Client: Which surface of the target does this minibinder cover?

Consultant: The target is an N-acetyltransferase domain-containing protein, and the binder lays its second and third helices across a patch of strands and loops. The patch is largely hydrophobic, with some charged side chains and exposed backbone. None of these binders has been made or assayed, so structures and binding effects alike are predictions.

Client: Here is the target: MYSLTEISARSSELVPLIAALDAYQNALYPPASQHSVALHALAEDRLRCILVRDENGRAMGCGAVVFDDKQAGEIKRVYLDPDCRGQRLGEKVVAALETLARDADCTLLRLETGIHQPAAIQLYQRCGYGFCAPFFPYQADPLSVFMMKALS

And here is the starting binder: NSEDDEKMKEIVEEALEIVRSVDKPTNEQYIKIEVLLSELLDMAYKMAMEGDEKAARKVKILMKAGAIHMISKEYNADVKRRVIELLEELQQ

Backbone model:
């Protein structure tokens, strides 16, 4: 019933989803531990975005991947509306981002999440991600969890 | 357990071999070192969760080594030396 499509990082359909994600994260972490970056501030030619739509075309979730010049990428802004969670949609978003990464010759994906988001940690573990140390530009933060997966 | 310790030793030796063999790693070598450090960290976390206090110390060492390896803007002789020292500390 849900479709996943690539869209522009500048699409207005992302705005309410990113706002909901920010509100969720603001409730979990103090400002010093919030590591959000606006998608429009990132270089568009290094950024790919997935949008999740329901059967009526309503935007229900998203995810992004940002690539560097070392064949690595960072997963950012993975969000699903509470009404559509389940059906392994989180795993499908991650798989779609991994497909975009492989198409860009990326061999490594990384991410940052938080210890107060155990469902997110478990999602990435089911997708084959393991823990890693902080990566640029992050610094160590006791509330932050860093994970990575080598793509083959 | 001794199987986990032996596997960690093998991964540390592999990482050291790569880091020592180059002055500046290629992108492929850089990523390979990062993957090996992530494998070590994942193993050390699991052992520490099982109550292994020596593994908890290894987590701290691996977090430092990984951060130096991944955060450095410029891979130079100082970064190499510090990563090697931390990996050698794990063998103690």
């Amino acid at each position: 019933m849900y479709s996943l499509t690539e869209i522009s990082a500048r699409s207005s359909e992302l705005v309410p989803l990113i706002a909901a994600l920010d509100a969720y994260q603001n409730a979990l972490y103090p400002p010093a531990s919030q590591h959000s970056v606006a998608l429009h501030a990132l270089a568009e030619d290094r950024l790919r975005c997935i949008l999740v739509r329901d059967e009526n075309g309503r935007a229900m979730g998203c995810g992004a991947v940002v690539f560097d010049d070392k064949q690595a990428g960072e997963i950012k802004r993975v969000y699903l509306d509470p009404d559509c969670r389940g059906q392994r949609l989180g795993e499908k978003v991650v798989a779609a981002l991994e497909t975009l990464a492989r198409d860009a010759d990326c061999t490594l994906l990384r991410l940052e999440t938080g210890i107060h988001q155990p469902a997110a940690i478990q999602l990435y573990q089911r997708c084959g991600y393991g823990f890693c140390a902080p990566f640029f530009p992050y610094q160590a933060d006791p509330l932050s969890v860093f994970m990575m997966k080598a793509l083959s | 357990n001794s199987e986990d310790d032996e596997k960690m030793k093998e991964i540390v030796e592999e990482a050291l071999e790569i880091v020592r063999s180059v002055d500046k790693p290629t992108n492929e070598q850089y990523i390979k070192i990062e993957v090996l450090l992530s494998e070590l960290l994942d193993m050390a976390y699991k052992m520490a969760m099982e109550g292994d206090e020596k593994a908890a110390r290894k987590v701290k060492i691996l977090m430092k080594a990984g951060a130096i390896h991944m955060i450095s803007k410029e891979y130079n002789a100082d970064v190499k030396r510090r990563v090697i020292e931390l990996l050698e500390e794990l063998q103690q």

What holds them together?

Consultant: On the binder's second helix, Glu34 forms a salt bridge with target Arg110, Ser38 hydrogen-bonds to the backbone of target Phe131, and Leu41 and Tyr45 rest against that phenylalanine. On the third helix, Met63, Met70 and Ile71 meet the target loop from Ala133 to Phe135. This is our working design until a mutant outranks it.

Client: Suppose I say E34Y+G66Y would impair recognition of the target. True?

Consultant: True, recognition is predicted to suffer. Tyrosine at 34 gives up the salt bridge to target Arg110, while at 66 it puts a large ring where glycine only grazes target Ala133 and Pro134. The mutant cannot be placed reliably, so lost charge pairing and crowding are only possible explanations.

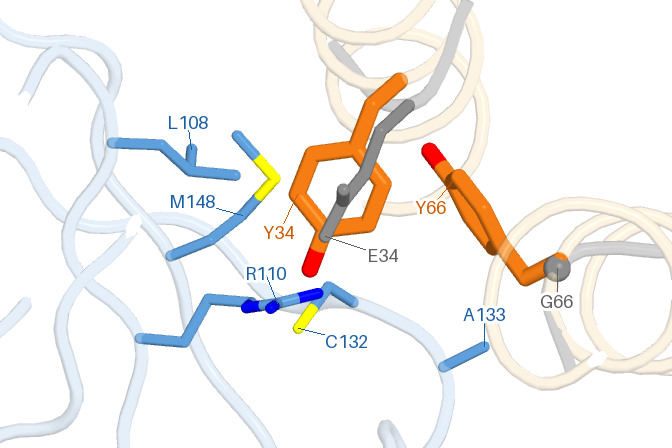
E34Y+G66Y near target Arg110, Ala133 and Met148, with old side chains gray, new ones orange and target residues blue. Dashes in these pictures mark polar contacts in a single prediction; the discussion ignores those that don't recur across predictions.

Client: I need a binder at least as good as the working design. Does V35F clear that bar?

Consultant: No, its predicted binding falls short. Binder Val35, on the second helix, just reaches target Met148 and Ala150. Phenylalanine may be too bulky to lie against those strands, though its actual position is uncertain.

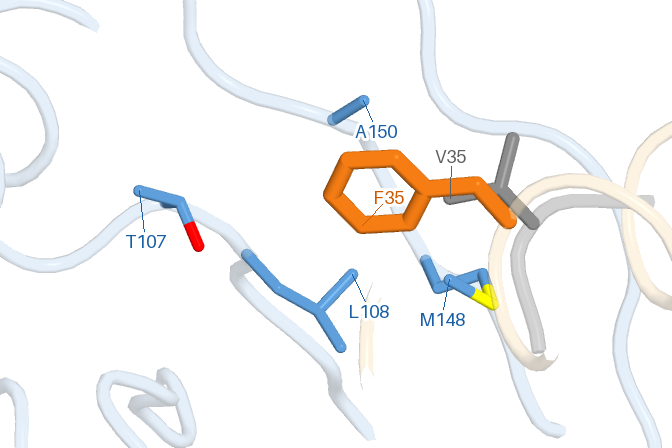
V35F beside target Leu108, Met148 and Ala150.

Client: Is binding enhanced by D42F+I71L?

Consultant: No, it is predicted to diminish. Binder Asp42 sits at the fringe of target Gly130 and Phe131, and Ile71 leans on target Pro134 and Phe135. One mutation trades a small polar group for a ring, and the other reshapes a hydrophobic contact. With no dependable model of the complex, I cannot blame either alone.

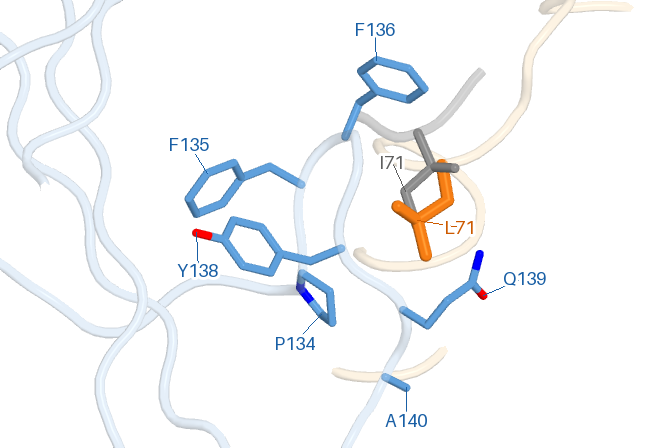
I71L beside target Pro134, Phe135 and Phe136.

Client: Can you tell me whether N27D+M70L improves or worsens binding?

Consultant: It worsens predicted binding. Binder Asn27 lies against target Lys70, and binder Met70 against target Ala133 and Phe135. Aspartate might seem a good partner for lysine, and leucine stays hydrophobic, so the old contacts don't explain the result. The new ones are unresolved.

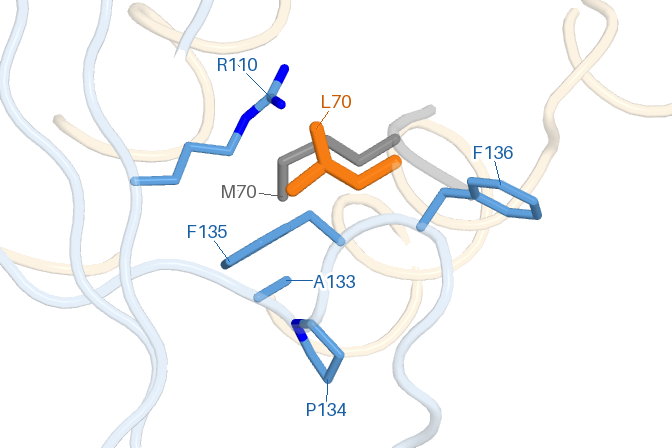
M70L beside target Ala133, Pro134 and Phe135.

Client: Quick sanity check on E34F: gain, loss, or wash?

Consultant: A predicted loss. Binder Glu34 both pairs with target Arg110 and touches Met148. The mutant has no well-defined placement, but this single change suggests that a hydrophobic ring cannot make up for the missing negative charge.

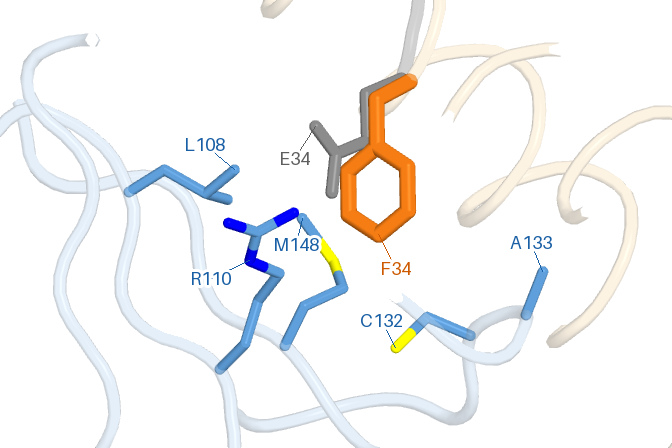
E34F beside target Leu108, Arg110 and Met148.

Client: M70A would impair recognition of the target. True?

Consultant: Not true; predicted recognition improves greatly, and this becomes the working design. Binder Ala70 gives up methionine's contact with target Ala133, keeps Phe135, and gains a backbone-to-backbone hydrogen bond with Phe136. Elsewhere, binder Asn27 bonds to the backbone of target Asp69, while binder Tyr30 and Val35 meet target Lys70 and Ala150, respectively. The smaller side chain probably lets the whole binder settle closer.

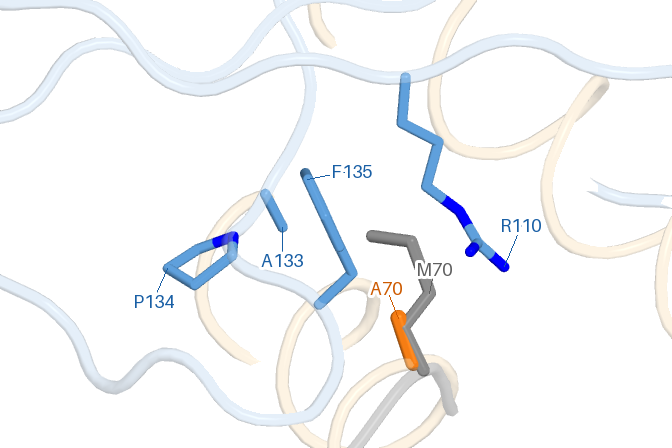
M70A beside target Ala133, Pro134 and Phe135.

Client: Does N27Y+S38L at least match the working design?

Consultant: No, it is predicted to fall far short. Binder Asn27 and Ser38 hydrogen-bond to the target backbone at Asp69 and Phe131. Leucine's side chain cannot make such a bond, and tyrosine has a very different reach. No convincing bound arrangement emerges, plausibly because bulky groups replace short polar anchors.

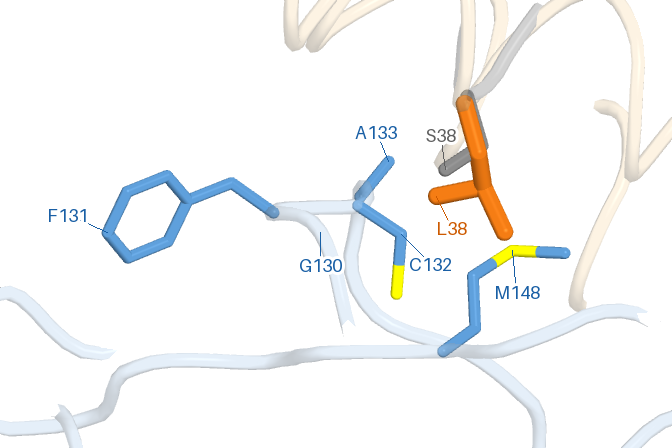
S38L laid onto the earlier design's pose, near target Phe131, Cys132 and Met148.

Client: Does D42V+A70K enhance binding?

Consultant: No, computed binding drops sharply. In the working design, binder Asp42 hydrogen-bonds to the backbone of target Phe131, which valine's side chain cannot do. Lysine puts a long, charged chain where binder Ala70 nestles against target Phe135 and Phe136. Either could be responsible, and how the mutant sits is unclear.

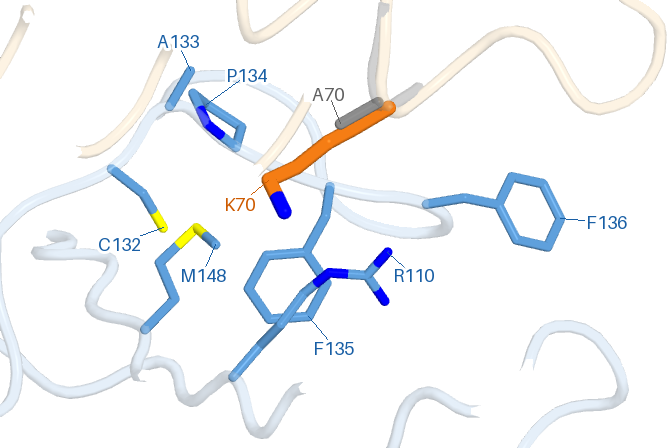
A70K laid onto the earlier design's pose, near target Arg110, Phe135 and Phe136.

Client: Does V35K+D42R improve or worsen binding?

Consultant: It worsens it greatly, by prediction. Lysine brings a charge to binder Val35's hydrophobic contact with target Ala150, and arginine is probably too long to reproduce Asp42's bond to the target backbone. Both are inferences, since the mutant has no trustworthy fit.

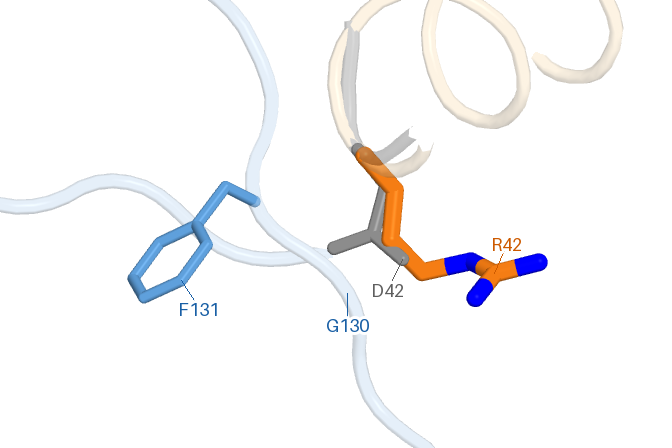
D42R laid onto the earlier design's pose, near target Gly130 and Phe131.

Client: And Y30F+I71G: gain, loss, or wash?

Consultant: A large predicted gain, so both mutations join the working design. Binder Tyr30 rests on target Lys70, whereas Phe30 only skims Arg110. Gly71 keeps just a light touch on the target loop where isoleucine presses against Pro134 and Phe135. Binder Leu41 gains contact with target Phe131, but Asn27 loses its backbone bond, and Glu34 and Val35 part from target Leu108 and Ala150. These contacts don't readily explain the gain. Less bulk beside the loop may help again, but neither mutation is isolated here.

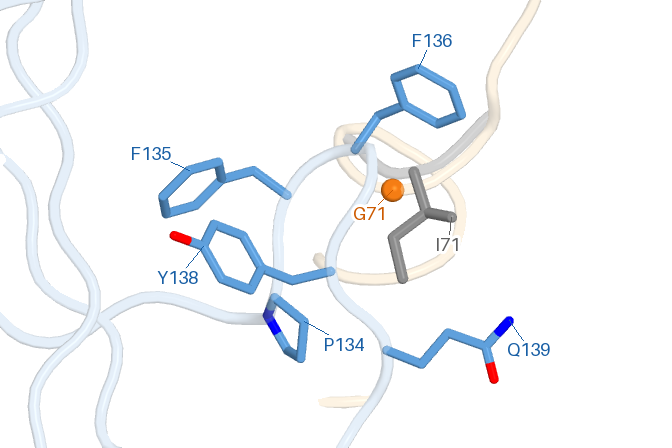
I71G beside target Pro134, Phe135 and Phe136.

Client: E28K would impair recognition. Is that true?

Consultant: Not true; predicted recognition stays steady. Binder Glu28 only brushes target Gln71, and lysine finds no lasting partner, so this position seems too peripheral for the charge reversal to matter. The working design keeps Glu28.

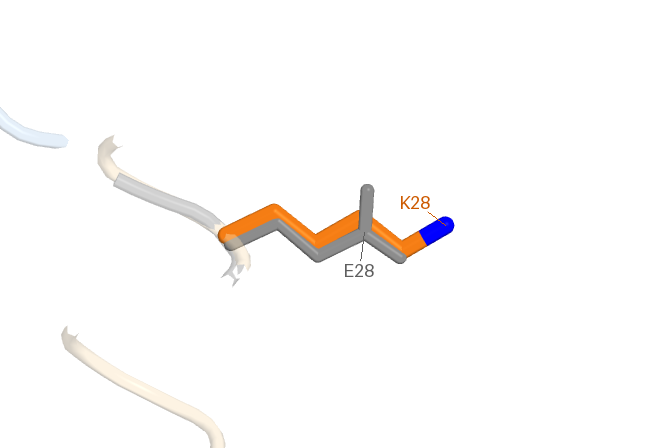
E28K, with no target residue close enough to be drawn.

Client: I need something no worse than the working design. Does Y45M qualify?

Consultant: Yes, it is predicted to match it, though Tyr45 stays. Both side chains lie against target Phe131 from the binder's second helix. That suggests the contact needs hydrophobic surface more than a ring or hydroxyl.

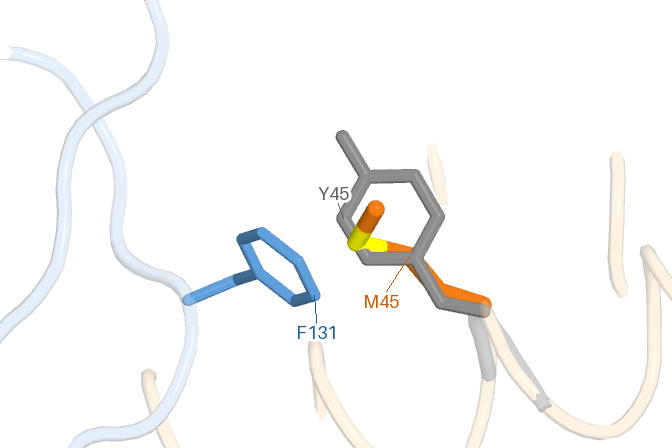
Y45M beside target Phe131.

Client: Is binding enhanced by L41M?

Consultant: No, modelled binding is diminished. Binder Leu41 fits against target Phe131 and Cys132, while methionine makes only glancing contact with Phe131. Branched leucine seems to fill this spot better than a flexible, unbranched chain, and it stays.

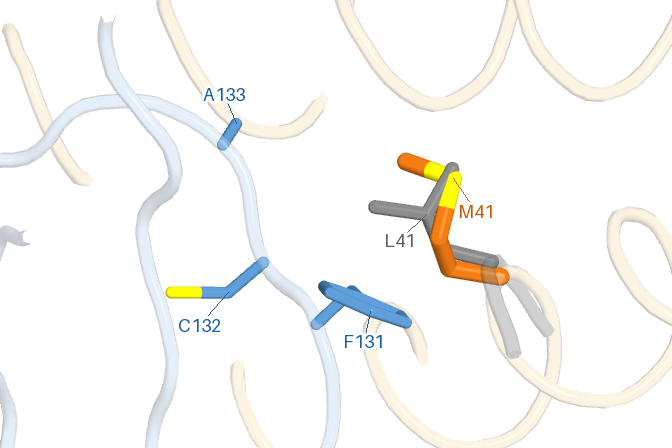
L41M beside target Phe131, Cys132 and Ala133.

Client: Would D42N improve or worsen binding?

Consultant: It improves predicted binding and is carried forward. Binder Asn42 keeps aspartate's contact with target Gly130 and its bond to the Phe131 backbone, and adds packing against Phe131. Binder Val35 also regains target Ala150. A neutral amide is probably easier than a charged group to bury beside that ring.

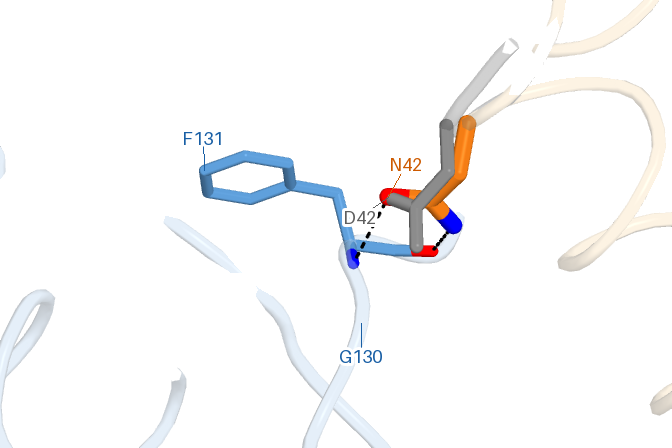
D42N beside target Gly130 and Phe131.

Client: A quick check on F30Y+Y75F: gain, loss, or wash?

Consultant: A predicted wash, so the working design is unchanged. Either ring at binder position 30 only grazes target Arg110, and neither ring at 75, in a binder loop, holds a contact. Binder Val35 loses target Ala150 at no evident cost. This hints that I71G matters more than Y30F in their shared gain, although Y75F clouds the comparison.

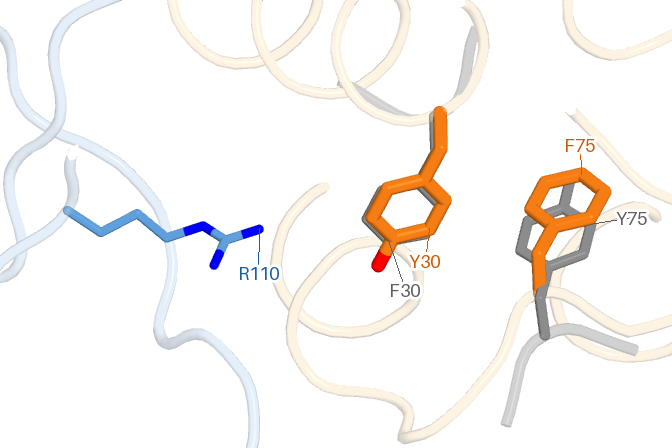
F30Y+Y75F, with target Arg110.

Client: Which design ranks best overall?

Consultant: The one carrying Y30F+D42N+M70A+I71G. It is predicted to bind far better than the start, with a confidently modelled interface. Its sequence is: NSEDDEKMKEIVEEALEIVRSVDKPTNEQFIKIEVLLSELLNMAYKMAMEGDEKAARKVKILMKAGAIHAGSKEYNADVKRRVIELLEELQQ

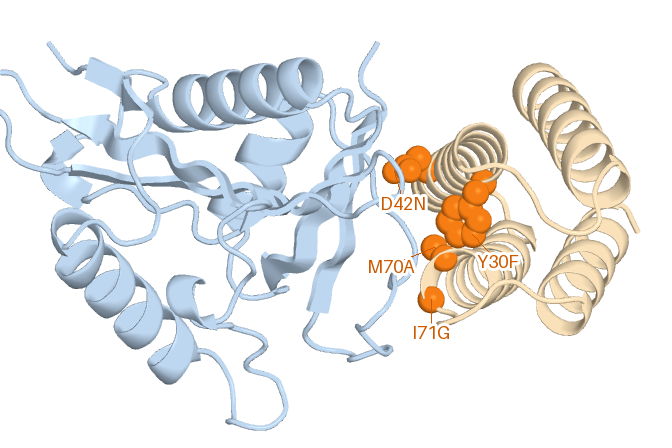
The whole final complex, with the target pale blue, the binder pale orange and side chains that differ from the start as orange spheres.

Client: So what does this target want from a binder?

Consultant: The predictions favor a second helix with well-placed polar anchors: Glu34 for target Arg110, and short, neutral Ser38 and Asn42 for the backbone of target Phe131. Around them they favor fitted hydrophobic groups, with Val35 against target Met148 and Ala150, Leu41 against Phe131 and Cys132, and tyrosine or methionine at 45. Binder Asn27, Ile31, Met63 and Lys73 also make contact, though no mutant isolates their roles.

On the third helix, the predictions favor small residues facing the target loop around Phe135: alanine at 70 and probably glycine at 71. They argue against aromatic rings at 34 or 35 and methionine at 41. Less certainly, because the evidence comes from paired mutations, they also discourage replacing the polar residues at 27, 38 and 42 with bulky or hydrophobic ones.